# Side-chain changes in a minibinder against an HTH hxlR-type domain-containing protein

Target, an HTH hxlR-type domain-containing protein: MNAIALFPPPPSLEGPFDATKCPVRDVLDQIGDKWTLLILLTLIPGPSRFSAIQRAVPDISKRMLTQTLRNLERNGMITRKVYATKPPSVEYALAKLGVALLGPVSQLLNWAGEHHADIRTARERFDRAQTAGLMEANDPIA

Starting minibinder, 89 residues: SLITKEQARRIIKAARKAKKQGVKDAKEEYKANVKRVKETSKTPEFDKSEKELALMFKVLYNAYKLAVVIHKDAFESRAKIARELAAAN

Predicted structure:
Amino acid sequence: MNAIALFPPPPSLEGPFDATKCPVRDVLDQIGDKWTLLILLTLIPGPSRFSAIQRAVPDISKRMLTQTLRNLERNGMITRKVYATKPPSVEYALAKLGVALLGPVSQLLNWAGEHHADIRTARERFDRAQTAGLMEANDPIA
Amino acid sequence: SLITKEQARRIIKAARKAKKQGVKDAKEEYKANVKRVKETSKTPEFDKSEKELALMFKVLYNAYKLAVVIHKDAFESRAKIARELAAAN
């Protein structure tokens, strides 16, 4: 495990810890949400227009999709090409850095598929304990 | 009971049909995505290495596997709930 590499020792005692200098925290803050990962997945087959991406992720708002695409481009994960049509047409595609991110994403997808039943079981056990505790709290002691 | 045993059987049968259709749809989408990656990889503007291309295929396969797990788990959950509702204390 590379915990030390992910959580470096505190900086000099003279300065405050700047979490934005931690590569893992920065990556999670910028691209660690569900919209980012879903959009990257939709671009694996090839370049796509805004409307095609929105159809593939139908519960995202246009505002959120616009912000997420801008952020992905800003962080080098996708490229954006503007074609001189009327109106202008735009396509988004995975950049090489976005493809490199698919390594960790592939491991996450694999883990989720292997362990989703375990997570669901744990959640059900927790929820039963919460319900049993609530019922005991409301039921007079015999 | 909150539902009859016959109602539970109908719910489970419908859930099984939905699972079969969902798995079939996931497989067809996976095949289509693989085909499109192959087509895109043959274009002059394609700039990904063989290693990067292999990673793209790997993620498509893992996403397909996850979709199958999701449909299987949804069926199992629906079937369990239907049986519990039919077996009311």

The binder's first helix meets target Ile44 and the loop from Pro45 to Pro47. A binder loop passes target Leu94 and Lys96, and the second helix follows a helical stretch of the target from Val99 to Glu124. All structures and outcomes here are computed, and none is measured in an assay. Each design is made from, and compared with, the best so far, called the reference.

## The central patch and the target's proline loop

The first design changes leucine 55 to histidine in the binder's second helix, where the leucine rests against target Leu102 and Gly103. This variant of the reference is predicted to be a weaker binder. It yields no reliable pose, but a polar ring plausibly suits this nonpolar surface less well than leucine does.

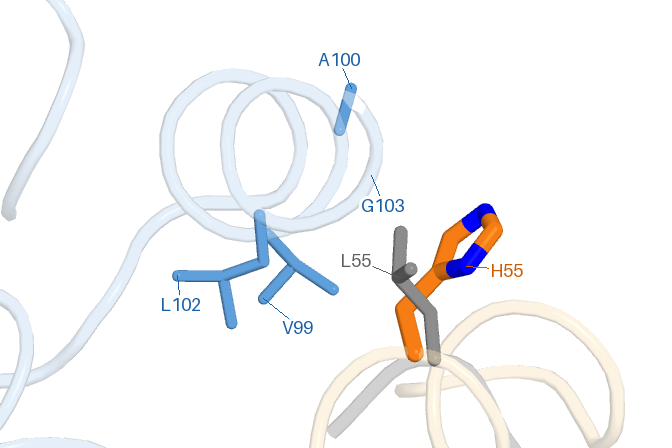
Leucine 55 to histidine, with the old side chain in gray, the new one in orange, and target Val99, Ala100, Leu102 and Gly103 in blue. Throughout, dashed lines are the polar contacts of just the one model drawn; the text goes by what most predictions agree on, which may be fewer bonds.

In the first helix, arginine 36 to tyrosine replaces a residue that lies over target Pro45 and Gly46 and hydrogen-bonds to the Pro47 backbone. According to the prediction, the binder becomes worse at holding the target. Tyrosine keeps only the Pro45 contact. Binder Met56 also leaves target Val99, and binder Val69 shifts from target Gly113 to His116, suggesting that the rigid ring disturbs how the binder sits.

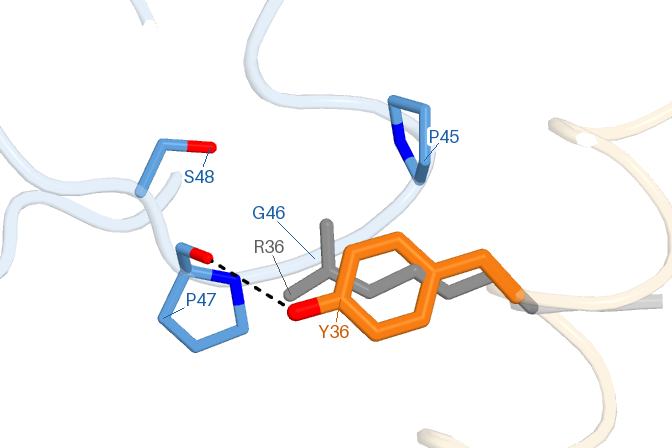
Arginine 36 to tyrosine, beside target Pro45, Gly46 and Pro47.

Lysine 58 to glutamine alters a second-helix residue that only grazes target Ser106. The change is computed to be binding-neutral. Glutamine is just as peripheral, which probably explains the result, although binder Thr40 gains contact with target Gly46. The reference keeps lysine.

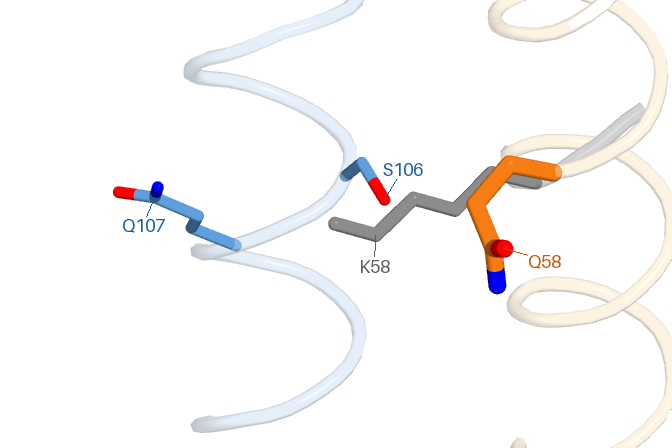
Lysine 58 to glutamine, near target Ser106 and Gln107.

In the binder's loop, lysine 48 to methionine replaces a residue that hydrogen-bonds to the backbone of target Leu94 and touches Val99. The variant is predicted to bind about as tightly as the reference, and is not kept. Methionine lies against target Lys96 and Val99, so nonpolar contact may offset the lost hydrogen bond.

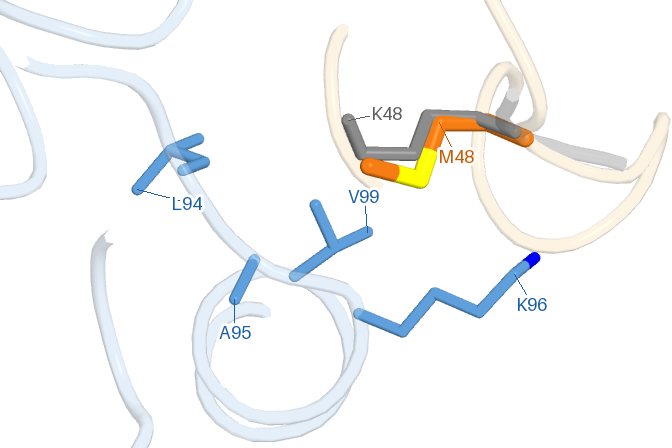
Lysine 48 to methionine, with target Leu94, Lys96 and Val99.

Leucine 60 to arginine changes a second-helix residue in contact with target Ile44. The predicted effect is unfavorable. The binder cannot be placed with confidence, and a likely cause is the cost of pressing a long, charged side chain against a hydrophobic one.

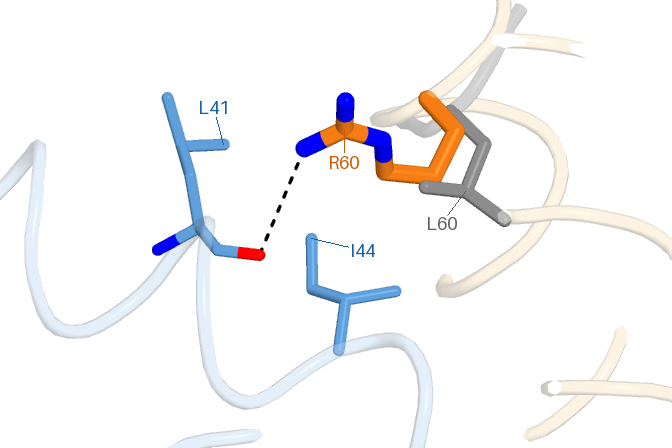
Leucine 60 to arginine, near target Leu41 and Ile44.

One turn earlier, methionine 56 to glutamate replaces a side chain that spans target Ile44 and Val99. Relative to the reference, the change lowers predicted affinity. Again no dependable pose emerges. A carboxylate here would presumably have to shed water without gaining a polar partner.

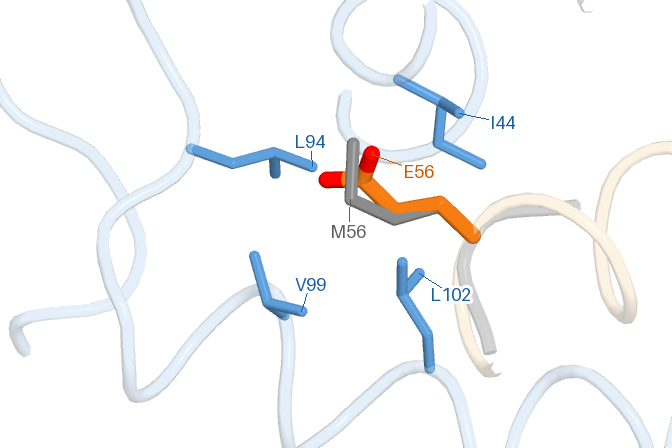
Methionine 56 to glutamate, among target Ile44, Leu94, Val99 and Leu102.

Arginine 36 to methionine returns to the binder residue that contacts the target loop from Pro45 to Pro47. The variant is modelled as an equally effective binder, and arginine stays. Methionine touches only Pro45, binder Val69 gains target His116, and binder Glu52 loses its salt bridge to target Lys96. Since methionine also lacks the hydrogen bond to Pro47, tyrosine's penalty more likely comes from its shape than from losing that bond.

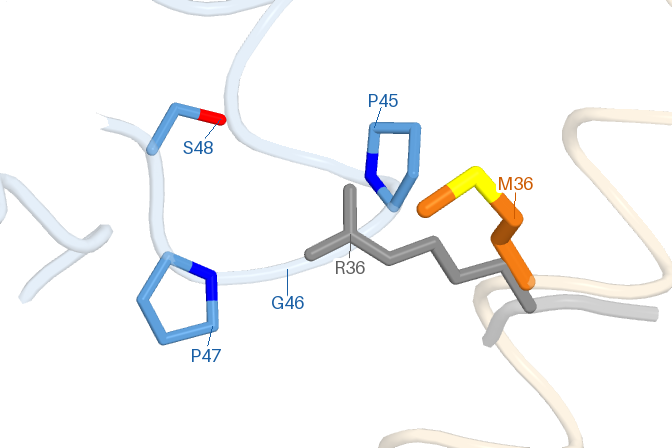
Arginine 36 to methionine, beside target Pro45, Gly46 and Pro47.

## The binder's amino terminus and the far end of the site

Lysine 5 to glutamate reverses a charge early in the first helix, at a position with no lasting target contact. According to the prediction, it makes the binder better at holding the target, and this design becomes the reference. Glu5 makes no steady contact either. Elsewhere, binder Ile70 gains target His116 while binder Val69 loses target Gly113. The contacts do not readily explain the gain, which might reflect overall charge or helix stability.

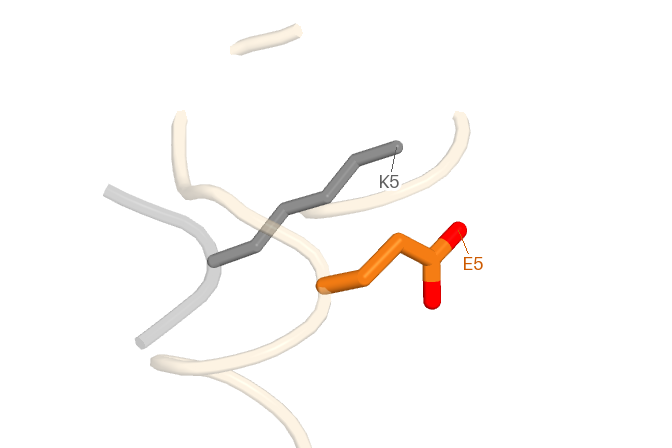
Lysine 5 to glutamate, with no target residue near enough to be drawn.

Serine 77 to aspartate adds a charge late in the second helix, where serine lightly brushes target Arg120 and Glu124. The change is a predicted loss for binding. Aspartate forms a salt bridge with Arg120, but binder Ile70 loses target His116. Repulsion from target Glu124, or the lost packing, may outweigh the new ion pair.

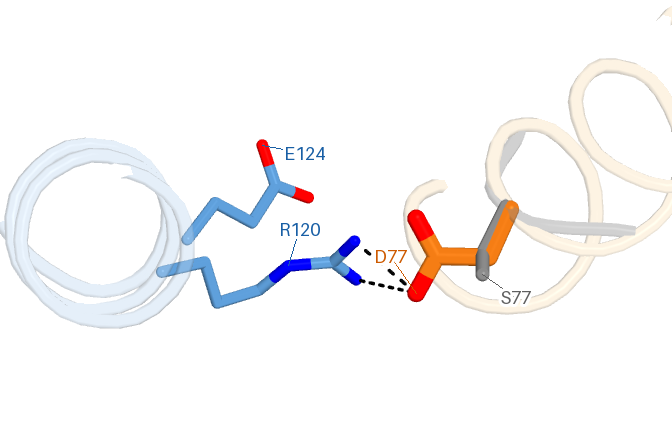
Serine 77 to aspartate near target Arg120 and Glu124, with the old binder superimposed on the new pose.

Isoleucine 70 to glutamine replaces the second-helix residue that now leans on target His116. This variant is expected to bind less tightly than the reference. Glutamine has no persistent target contact, and binder Asp73 also stops packing against His116. A nonpolar side chain at position 70 may help seat this part of the helix.

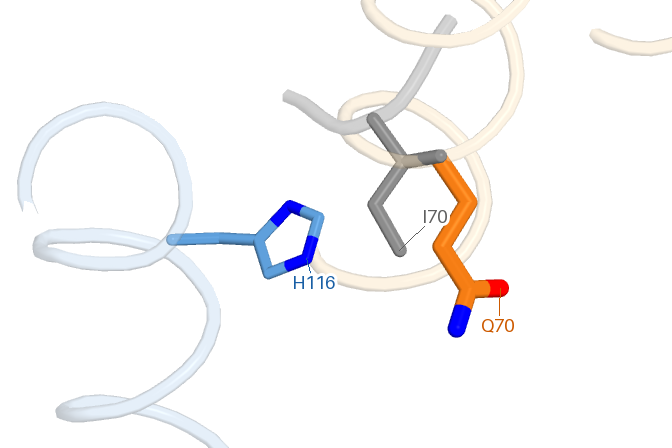
Isoleucine 70 to glutamine, beside target His116.

## Polar contacts along the second helix

Asparagine 62 to glutamate changes a binder residue that hydrogen-bonds to both the backbone and the side chain of target Ser106. The computed effect is favorable, and Glu62 joins Glu5 in the reference. Glutamate hydrogen-bonds to target Ser106 and Asn110 and lies against both, as well as Leu109. Its greater length probably lets it reach both polar partners while covering the leucine. Binder Thr40 and Lys48 also gain contact with target Gly46 and Lys96, respectively.

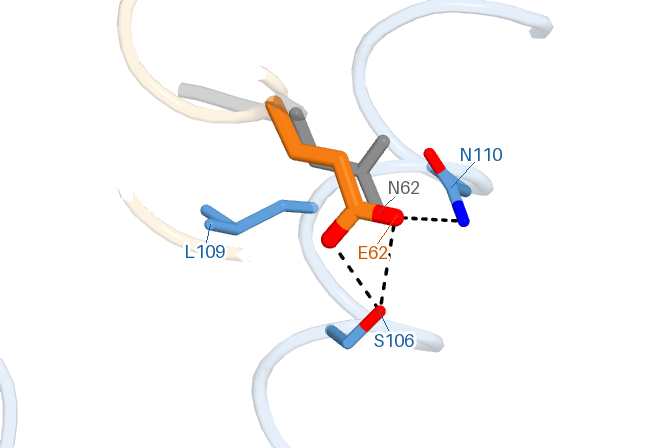
Asparagine 62 to glutamate, with target Ser106, Leu109 and Asn110.

Lysine 80 to arginine alters a binder residue that forms a salt bridge with target Glu124, close to the like charge of target Arg128. Predicted affinity stays at the reference level, and lysine is retained. Arginine preserves the bridge but sits near both target Arg120 and Arg128, so it appears to offer no net electrostatic advantage.

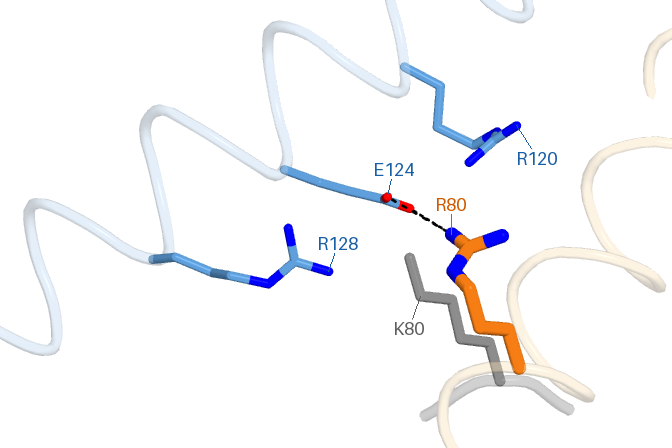
Lysine 80 to arginine, among target Arg120, Glu124 and Arg128.

## The nonpolar surface around target Gly103 and Ile44

Leucine 55 to glutamine puts an amide where the binder's leucine covers target Leu102 and Gly103. This variant is predicted to be a far weaker binder than the reference. Glutamine only skims these residues and Val99. Binder Glu62 loses its hydrogen bond to target Ser106, and binder Thr40 and Lys48 lose their recently gained contacts. Poor nonpolar packing here seems to loosen the wider interface.

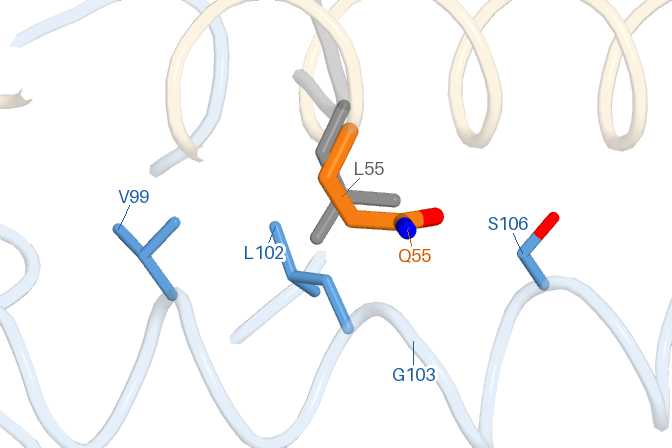
Leucine 55 to glutamine, with target Val99, Leu102, Gly103 and Ser106.

Leucine 55 to phenylalanine replaces the same contact with target Leu102 and Gly103 by an aromatic ring. In the prediction, the binder becomes far worse at holding the target. The ring meets Gly103 and takes up target Ala100 in place of Leu102. Binder Lys58 gains target Ser106, but binder Glu62 loses its hydrogen bond to that serine, and binder Lys48 leaves target Lys96. Together, the variants at position 55 suggest that leucine's shape matters as well as its hydrophobicity.

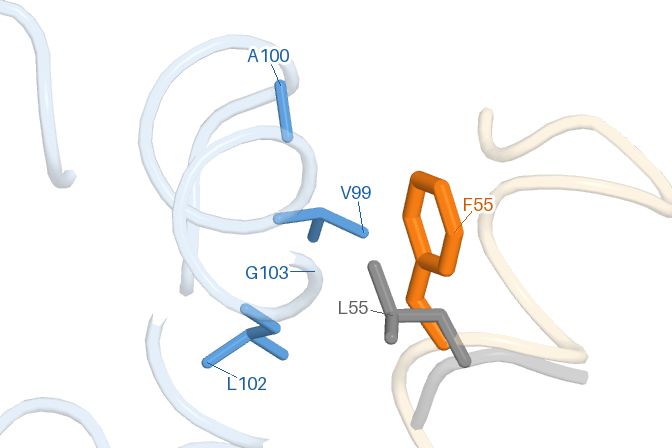
Leucine 55 to phenylalanine, with target Ala100, Leu102 and Gly103.

Valine 37 to leucine enlarges a first-helix residue that sits against target Ile44 and Pro45. The change is a predicted gain for binding and is carried into the reference. Leucine has the same partners, so the contacts alone do not explain the gain. It may fill the space more closely, and it generally favors a helix more than valine does.

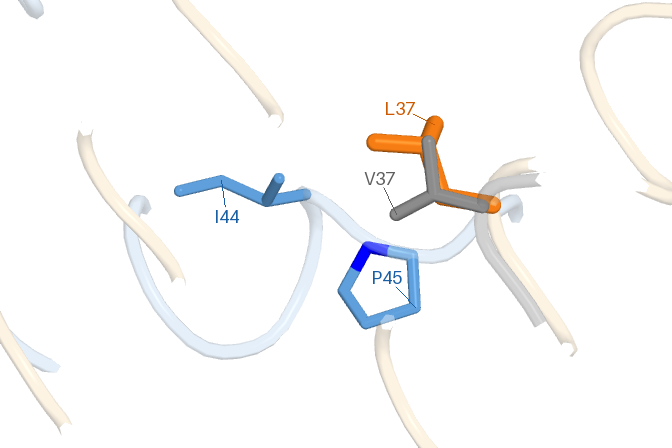
Valine 37 to leucine, against target Ile44 and Pro45.

## The target surface from Ala112 to Glu124

Leucine 66 to arginine replaces a second-helix residue resting on target Ala112. The variant is predicted to bind less tightly than the reference. Arginine instead touches target Leu109 and hydrogen-bonds to Asn110. Binder Glu62 loses packing against target Ser106, and binder Asp73 loses both its hydrogen bond and its packing with target His116. The new bond apparently does not repay these losses.

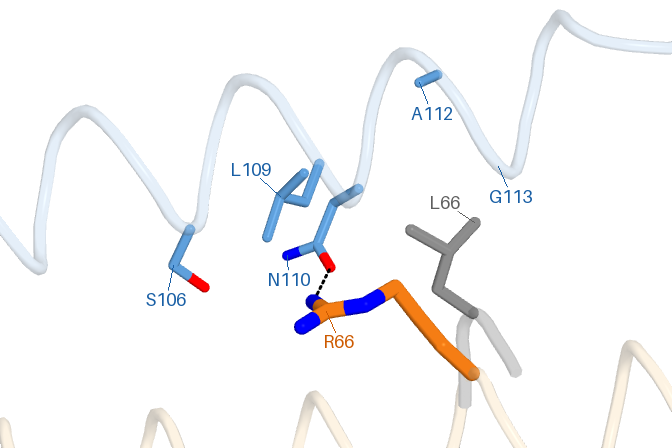
Leucine 66 to arginine, with target Leu109, Asn110 and Ala112.

Lysine 80 to tyrosine puts an uncharged ring in place of the binder's salt-bridge partner for target Glu124. The change has essentially no computed effect and is not adopted. Tyrosine makes no sustained target contact, suggesting that this peripheral bridge contributes little.

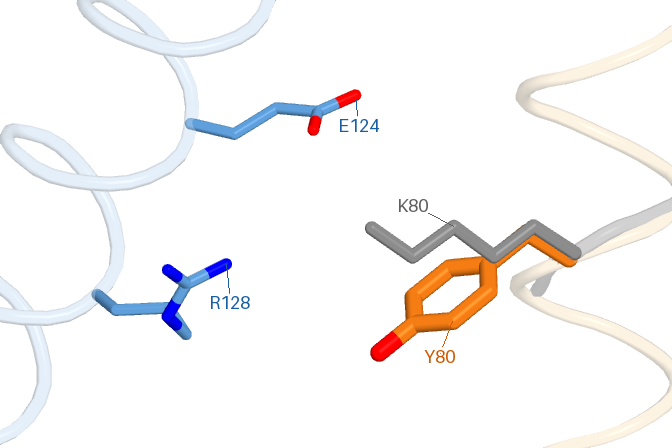
Lysine 80 to tyrosine, near target Glu124 and Arg128.

## The whole interface

The best design combines lysine 5 to glutamate, valine 37 to leucine and asparagine 62 to glutamate. It is predicted to bind far better than the starting design, and its interface is modelled with confidence.

Final sequence: SLITEEQARRIIKAARKAKKQGVKDAKEEYKANVKRLKETSKTPEFDKSEKELALMFKVLYEAYKLAVVIHKDAFESRAKIARELAAAN

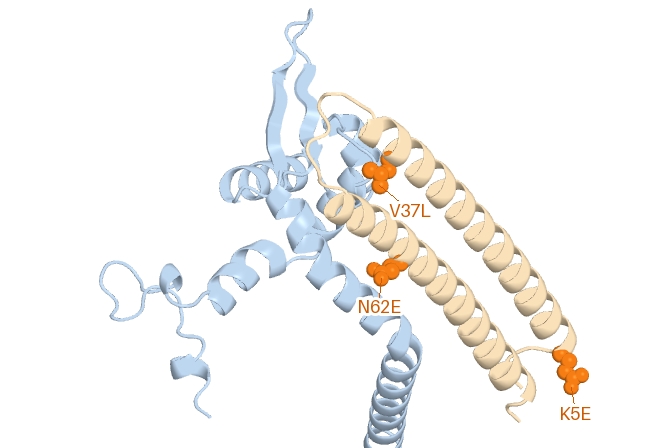
The final complex, with the target in pale blue, the binder in pale orange, and side chains that differ from the start as orange spheres.

The predictions favor a nonpolar, nonaromatic binder face over target Ile44, Pro45, Val99, Leu102 and Gly103. Binder Leu37, Leu55, Met56 and Leu60 supply it, alongside Val59, which is not varied here. Farther along, they favor glutamate at position 62 to engage target Ser106 and Asn110, with leucine at 66 and isoleucine at 70, although Ile70 has no steady contact in the final model. Glutamate is also preferred to lysine at position 5, away from the interface.

Binder positions 48, 58 and 80 tolerate the changes tried, and position 36 accepts flexible arginine or methionine. The predictions disfavor tyrosine at 36, polar or aromatic residues at 55, and glutamine at 70. They also disfavor the charges tried at 56, 60, 66 and 77, even where these add a hydrogen bond or a salt bridge.